Editing a nanobody against a DUF4440 domain-containing protein

The target is a DUF4440 domain-containing protein: MSDEQAIRDVIADMQAAWNRGDFASYMEGFANPDVIFVSRGRIQKDWQATLDHYIADYGGAPGSQGALAFSDIRIEMLSEDAAQLISNYALTRSAGSQRGVNTRLMRKRSGRWVIALNHVSAQE

The starting nanobody, numbered sequentially along its chain, is: EVQLVESGGGVVQPGGSLRLSCAASGFTFSTSNMYWYRQAAGIERELIASIGSEGYTQYVKSVKGRFTISRDNSENTMYLQMNSLRAEDTGLYYCAKIEKLSSDHIFYPSDRIIYWGQGTLVTVSS

In silico complex, binder last:
């Protein structure tokens, strides 16, 4: 399996995990503990805090997480252990839908590809 | 006012079991999502389990399969059954209620107020 395909599989596995409400499995796509999240002029880092947020904000009832789709995934391999990933995201929820673009730094650590940095540009 | 009172903590050997209770008052318990957190010495509180108003549960990986969260809406009480306890489960256990103040976003947390109980100590030692 190529590194690009392995990265695409990580994204697909994360999407599937989210859509079944399995936030712990979703978070396995991110570097633990050192993932960095950037949005709206803020830097958030703490793998555990992000998992807590998903459970608290999205985990109250079956299906409350909504339906997540990643699309138009563009991957540029930077080295044997690093890649740039850009994709669209869309989250459809009765509580409010969201969409935008992710720019991600992918890292290969201990034979596994993970998201080390995720920068989101949210569309209103 | 929101009040949360944990009980059931104690000293137990590895592999043992404890059942924690959280008695709630000052809000409509039956429509509220409820949460268990724990805090080991020297680190921040971490969410370990949640239960929705209709009984839907979530667990973090470190406790899944060993801990069971439940609720009795007629008694305004939430429980945490802890089995197969390990030394790393030692800490203060808090029940919590979260009041969201802003819209959610998948990539950053909502603004919120977290209401805490006083905590109940669980010590797992040989």
């Amino acid at each position: 399996m190529s590194d690009e395909q392995a990265i695409r599989d990580v994204i697909a596995d994360m999407q599937a995990a989210w859509n079944r409400g399995d936030f712990a499995s979703y978070m396995e796509g991110f570097a633990n503990p050192d993932v960095i999240f950037v949005s709206r002029g803020r830097i958030q880092k703490d793998w555990q805090a992000t998992l807590d947020h998903y459970i608290a904000d999205y985990g109250g009832a079956p299906g409350s997480q909504g339906a997540l789709a990643f699309s138009d995934i563009r991957i540029e391999m930077l080295s044997e252990d690093a890649a740039q990933l850009i994709s669209n995201y869309a989250l459809t929820r009765s509580a409010g839908s969201q969409r935008g673009v992710n720019t991600r730094l992918m890292r290969k650590r201990s034979g596994r590809w993970v998201i080390a940095l995720n920068h989101v540009s949210a569309q209103e | 006012e929101v009040q949360l009172v944990e009980s059931g903590g104690g000293v137990v050997q590895p592999g043992g079991s404890l059942r924690l209770s959280c008695a709630a008052s000052g809000f409509t318990f039956s429509t509220s999502n409820m949460y268990w957190y724990r805090q080991a010495a020297g680190i921040e509180r971490e969410l370990i389990a949640s239960i929705g108003s209709e009984g839907y549960t979530q667990y973090v990986k470190s406790v899944k399969g060993r801990f069971t969260i439940s609720r009795d809406n007629s008694e305004n009480t939430m429980y945490l059954q802890m089995n197969s306890l390990r030394a790393e489960d030692t800490g203060l256990y808090y029940c919590a209620k979260i009041e969201k103040l802003s819209s959610d976003h998948i990539f950053y947390p909502s603004d919120r107020i977290i209401y805490w109980g006083q905590g109940t100590l669980v010590t797992v030692s040989s």

All structures and binding effects described here are computed, and none is measured.

The first design carries I106→L and F107→L in the binder's CDR3, and its predicted binding is weaker than that of the starting nanobody, which remains the reference. In the reference, I106 nestles among the target's W18, Y54, L68 and L91, while F107 lies against target residues Y89, N102 and V120. Leucine keeps both positions hydrophobic, but it moves the branch point at 106 and removes the aromatic ring at 107. The edited binder cannot be placed reliably on the target, which suggests that shape matters at one or both sites.

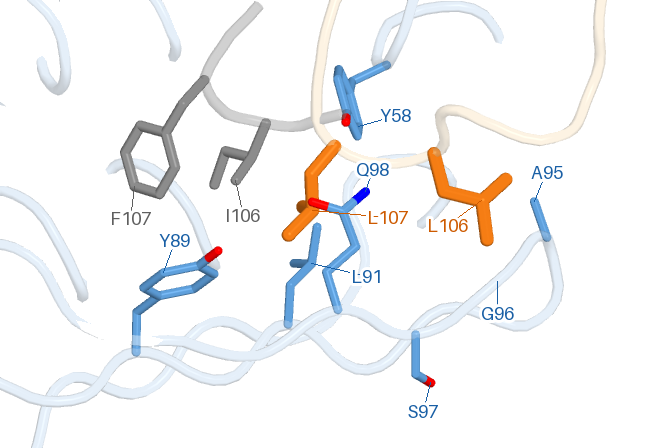
I106→L and F107→L are overlaid on the reference pose, with old side chains gray, new ones orange, and target residues including Y58, Y89 and L91 blue. Here and below, any dashes link polar atoms that lie close in one sampled model; some don't hold up in repeat predictions, and the text doesn't count them.

With Y108→T and P109→L, also in CDR3, predicted affinity is essentially unchanged. Y108 rests against the target's S39 and R40, whereas the smaller threonine hydrogen bonds to S39. Leucine at 109 keeps proline's contact with target H53, reaches Q44 and forms a backbone hydrogen bond to R42. Elsewhere, binder H105 gains contact with target R40 and binder Q58 loses contact with target I55. The gains and losses appear to cancel, and neither edit is kept.

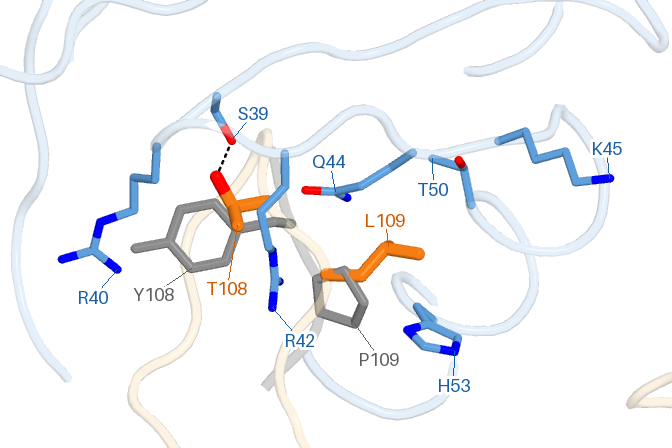
Y108→T and P109→L are shown with target residues S39, R40, R42, Q44 and H53.

Pairing N33→S in CDR1 with F107→L gives weaker predicted binding, so the reference stands. N33 only brushes the target's G60, while the F107 ring meets target Y89, N102 and V120. Losing the ring is therefore the likelier cause, although the edits are not separated and the design has no dependable pose to inspect.

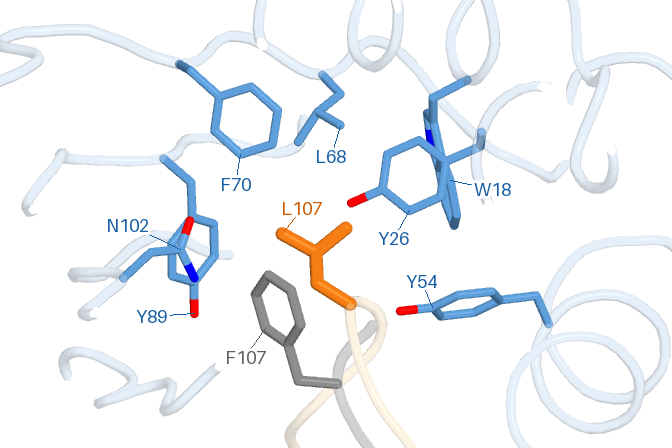
F107→L is shown with target residues W18, Y54, F70, Y89 and N102.

The CDR3 edits D104→T and S110→T make predicted binding stronger. D104 forms a salt bridge with the target's R93, but it also sits close to the like charge of target D57. Neutral threonine still hydrogen bonds to R93 and presumably escapes that repulsion. At 110, serine only grazes the target, whereas threonine rests against D57 and hydrogen bonds to it. Either edit could be responsible, and both pass into the new reference.

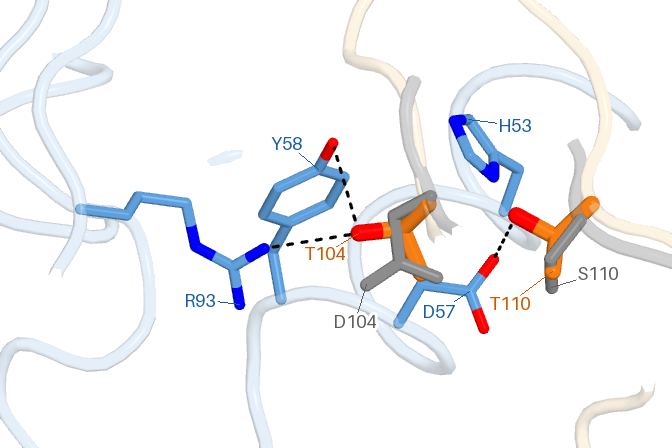
D104→T and S110→T are shown with target residues H53, D57, Y58 and R93.

With T104→D and H105→D, predicted affinity falls steeply, and the design is discarded. In the reference, H105 hydrogen bonds to the target's Y89 and lies against Q98, while its backbone bonds to target H53 and Y58. The new contacts are uncertain, but the edits remove the histidine ring and put two negative charges on a loop that runs beside target D57. Both lost contacts and repulsion could contribute.

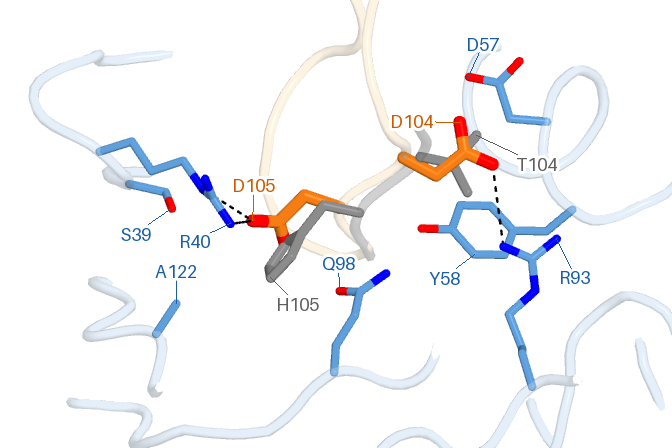
T104→D and H105→D are shown with target residues D57, Y58, R93 and Q98.

The next design combines T104→V with F107→M, and predicted binding is much weaker. Valine is about the size of threonine but lacks the hydroxyl that can bond to the target's R93. Methionine puts a flexible chain where a flat ring meets target F70, Y89, N102 and V120. No reliable pose emerges, so the cost cannot be divided between the edits, and both are dropped.

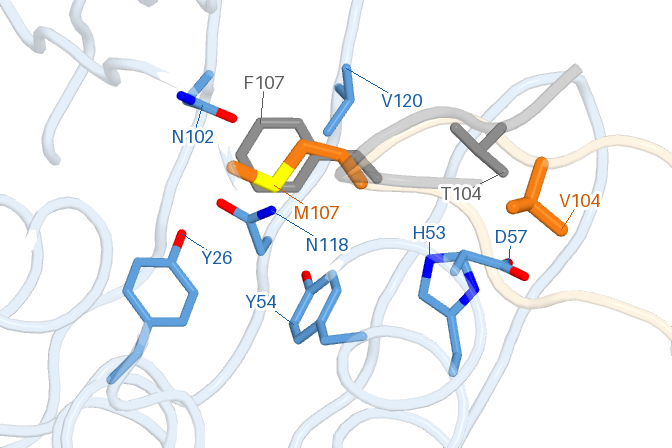
T104→V and F107→M are shown with target residues Y54, D57, N102 and V120.

When Y35→L in CDR1 accompanies P109→L, predicted affinity rises. Position 35 gives up its hydrogen bond to the backbone of target A56 and now just skims I55, while nearby binder N33 gains bonds to the backbones of both. P109 touches target Q44, whereas leucine spreads across F37, Q44, T50 and H53 and makes backbone hydrogen bonds to R40 and Q44. Its longer reach and free backbone NH may outweigh losses elsewhere, including the bond from binder T104 to target R93. Because P109→L brings no net gain alongside Y108→T, its value may depend on context. Both leucines enter the reference.

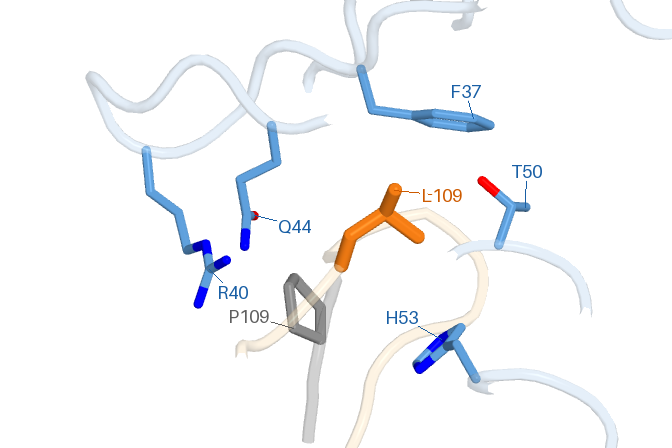
P109→L is shown with target residues F37, R40, Q44, T50 and H53.

Q58→S in CDR2, together with F107→I, leaves predicted binding far weaker, and neither is retained. Binder Q58 hydrogen bonds to the target backbone at G21 and F23, a span that serine is probably too short to cover. Isoleucine removes the ring that lies against target F70 and Y89. The pose is unresolved, but the result fits a preference for phenylalanine at 107 over aliphatic side chains.

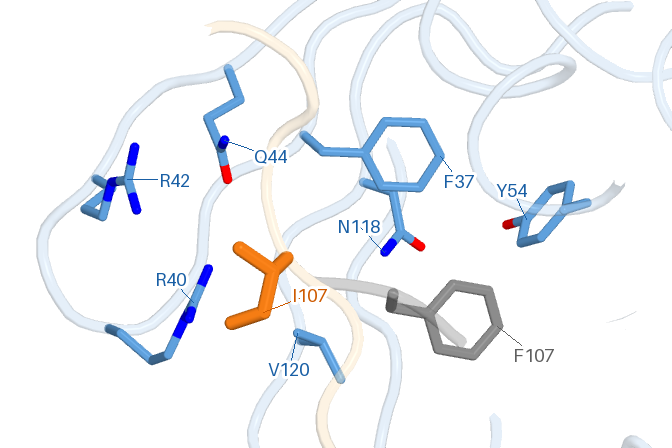
F107→I is overlaid on the reference pose with target residues F37, Y54, N118 and V120.

L109→I and T110→D yield stronger predicted binding. Isoleucine keeps leucine's contacts with the target's Q44, T50 and H53, exchanges F37 for A49, and retains the backbone bond to Q44 but not to R40. T110 has only glancing contacts in the reference, whereas aspartate forms a salt bridge with target R40. Binder R112 also settles against target H53, although a few contacts are lost, including that of binder F107 with target F70. The new charge pair is a plausible source of the gain, but it is not tested alone. This design becomes the reference.

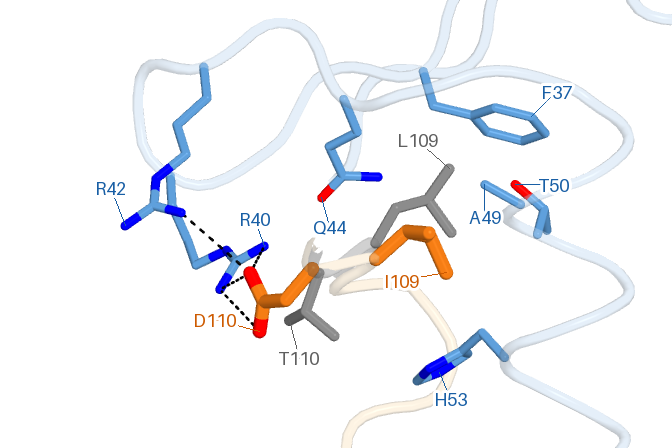
L109→I and T110→D are shown with target residues R40, Q44, A49, T50 and H53.

On introducing Q58→K and H105→Y, predicted affinity falls sharply, and the reference is unchanged. Lysine keeps the hydrogen bond to target G21 but loses glutamine's hold on F23. H105 hydrogen bonds to the target's Y89 and fits against Y89, Q98 and A122. Tyrosine keeps only the Q98 contact and a backbone bond to target H53, losing the one to Y58. The larger ring seems unable to reproduce histidine's fit, though either edit may contribute.

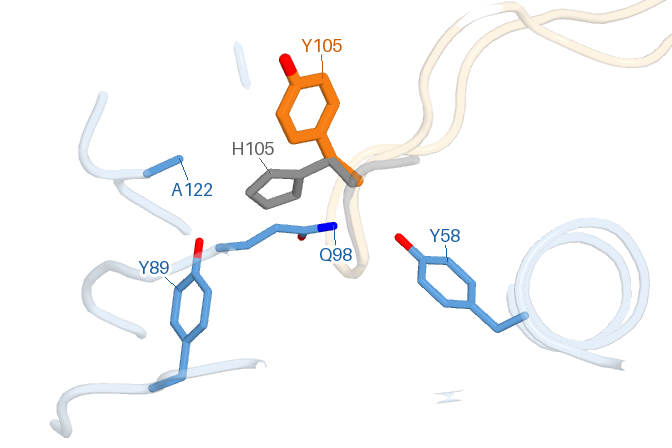
H105→Y is shown with target residues Y58, Y89, Q98 and A122.

A design with T104→D and Y108→S has much weaker predicted binding and is set aside. T104 now holds the target's Y58 and Q98 through its backbone, which aspartate could also do, but the negative charge would return near target D57. Serine offers little to replace the Y108 ring against target S39 and R40. Without a trustworthy pose, both explanations remain inferences.

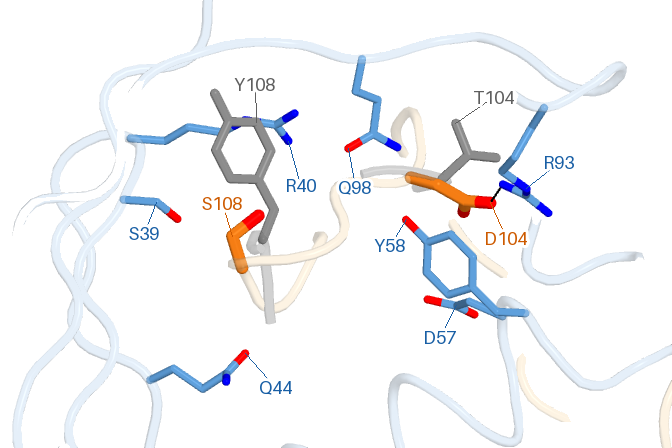
T104→D and Y108→S are shown with target residues S39, R40, D57, Y58 and Q98.

I106→Q with Y108→D brings a large fall in predicted affinity, and both edits are rejected. Glutamine would put a polar amide into the hydrophobic pocket formed by the target's W18, Y54, L68 and L91, where shedding its water is likely to be costly. Aspartate at 108 might attract target R40, but it sacrifices the ring that rests there. The binder finds no convincing position on the target.

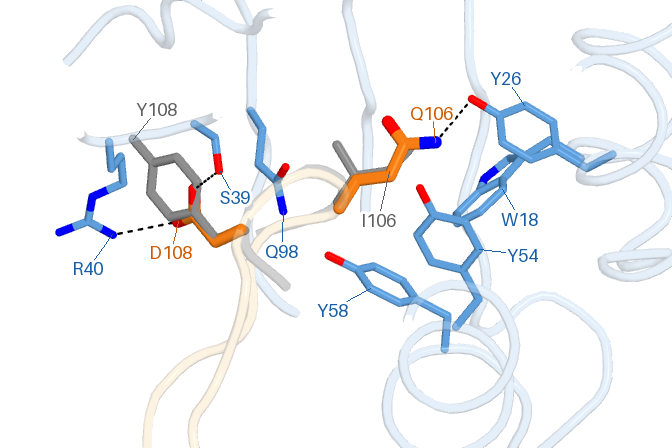
I106→Q and Y108→D are shown with target residues W18, S39, R40 and Y54.

For H105→P and I106→L, predicted binding is far weaker, so the reference holds. Proline, which has no backbone NH, keeps only the backbone bond to target H53 and loses histidine's links to Y58, Y89, Q98 and A122. Leucine still occupies the pocket, but it trades target L68 for Y89 and loses its own backbone bond to Y58. The salt bridge from binder D110 to target R40 also disappears, suggesting that the disturbance travels along the loop.

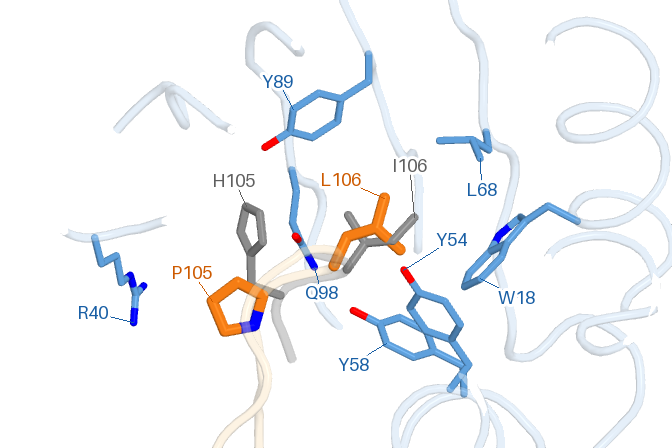
H105→P and I106→L are shown with target residues W18, Y54, Y58, L68, Y89 and Q98.

At the same positions, H105→S and I106→F make predicted affinity fall a long way, and neither is adopted. Phenylalanine preserves the contacts of isoleucine and adds target Y89. Serine, however, retains only the backbone bond to target H53, and binder D110 again parts from target R40. The contacts point to the loss of histidine, although a bulkier residue at 106 could also displace the loop.

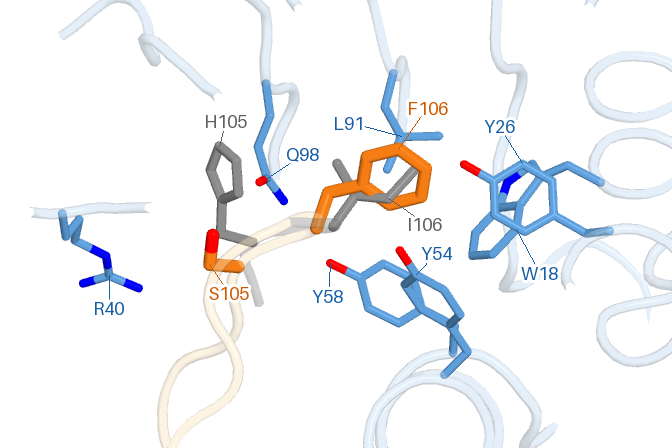
H105→S and I106→F are shown with target residues W18, Y54, Y58, L91 and Q98.

With T104→A and I106→K, predicted binding becomes much weaker, and the design is dropped. Alanine could in principle keep the backbone bonds of T104 to target Y58 and Q98. Lysine is the more suspect edit, since it would bury a charge among the target's W18, Y54, L68 and L91. The modelled pose is too uncertain to confirm this.

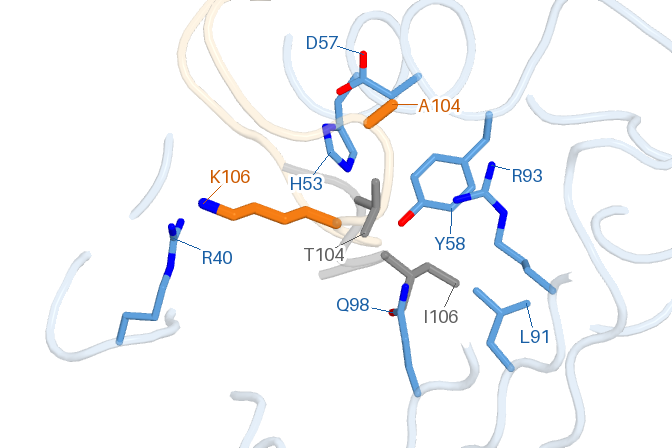
T104→A and I106→K are overlaid on the reference pose with target residues D57, Y58, L91, R93 and Q98.

E54→M in CDR2 is next paired with Y108→F, and predicted affinity falls heavily, leaving the reference in place. Binder E54 touches target A61, and Y108 lies against target S39 and R40. The edits remove a charge and a hydroxyl, yet neither group has an evident bonding partner on the target. The design has no reliable pose, and the contacts do not explain so large a loss.

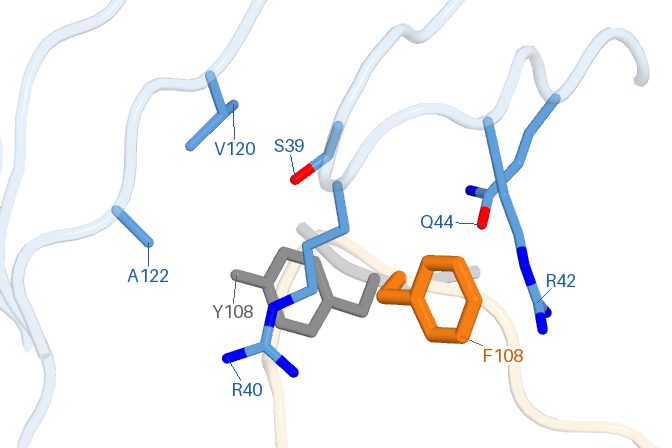
Y108→F is shown with target residues S39, R40, R42 and Q44.

Combining T104→D with I109→P gives far weaker predicted binding, and the edits are not kept. I109 touches the target's Q44, A49, T50 and H53 and makes a backbone hydrogen bond to Q44. Proline would shorten that reach and may break the bond, while aspartate restores the charge near target D57. Both residues occur in the starting nanobody, yet here no clear pose is found, so their effect may depend on the other edits.

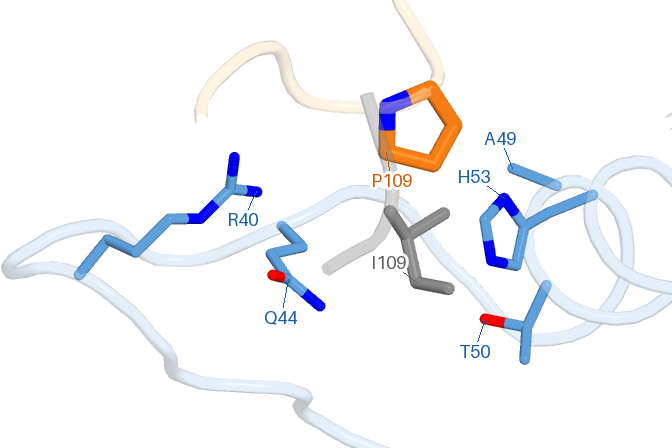
I109→P is overlaid on the reference pose with target residues R40, Q44, A49, T50 and H53.

With I106→P and I109→P, predicted affinity falls far below that of the reference, which is retained. Besides filling its pocket, I106 makes backbone hydrogen bonds to the target's Y54, Y58 and Q98, as I109 does to Q44. Two prolines remove two backbone donors and constrain the loop, which probably explains why the binder cannot be placed with confidence.

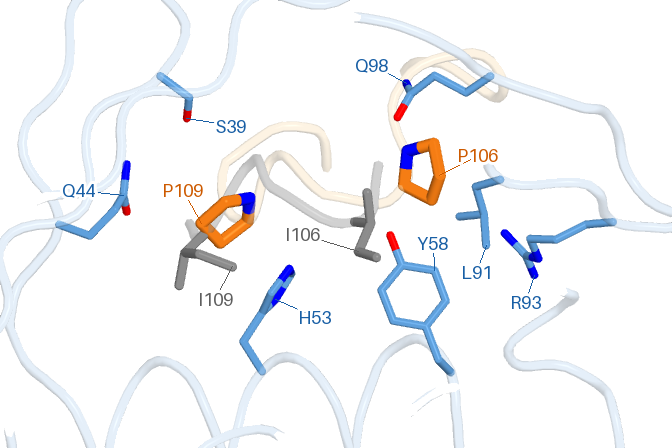
I106→P and I109→P are shown with target residues Q44, H53, Y58, L91 and Q98.

The best design overall differs from the start by Y35→L, D104→T, P109→I and S110→D. Its interface is confidently modelled, and its predicted binding is much stronger than that of the starting nanobody. Its sequence is: EVQLVESGGGVVQPGGSLRLSCAASGFTFSTSNMLWYRQAAGIERELIASIGSEGYTQYVKSVKGRFTISRDNSENTMYLQMNSLRAEDTGLYYCAKIEKLSSTHIFYIDDRIIYWGQGTLVTVSS

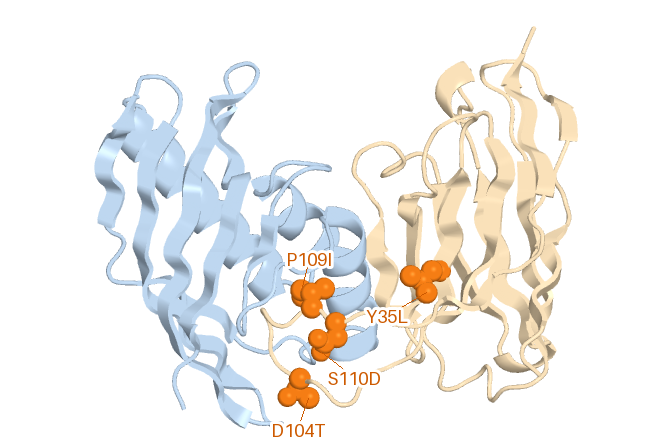
The final complex is shown with the target pale blue, the binder pale orange, and the side chains from Y35→L, D104→T, P109→I and S110→D as orange spheres.

Against this target, the predictions favor an interface carried by binder CDR3 positions 104 to 110, though paired edits leave each individual preference an inference. They favor neutral threonine at 104 near target D57, histidine at 105 to bond with target Y89, and isoleucine at 106 in the target's pocket of W18, Y54, L68 and L91. They also favor phenylalanine at 107 against target Y89, N102 and V120, tyrosine at 108 against target S39 and R40, a branched hydrophobic residue at 109 beside target T50 and H53, and aspartate at 110 facing target R40. Outside this loop, binder N33 and L35 meet target I55, and binder Q58 bonds to the target backbone at G21 and F23.

The predictions disfavor negative charge at 104 or 105, polar or charged side chains at 106, loss of the ring at 107, and proline where the loop's backbone bonds to the target. Even designs with conservative replacements at 106 or 107 have weaker predicted binding, so this site appears to want a particular shape as well as hydrophobicity.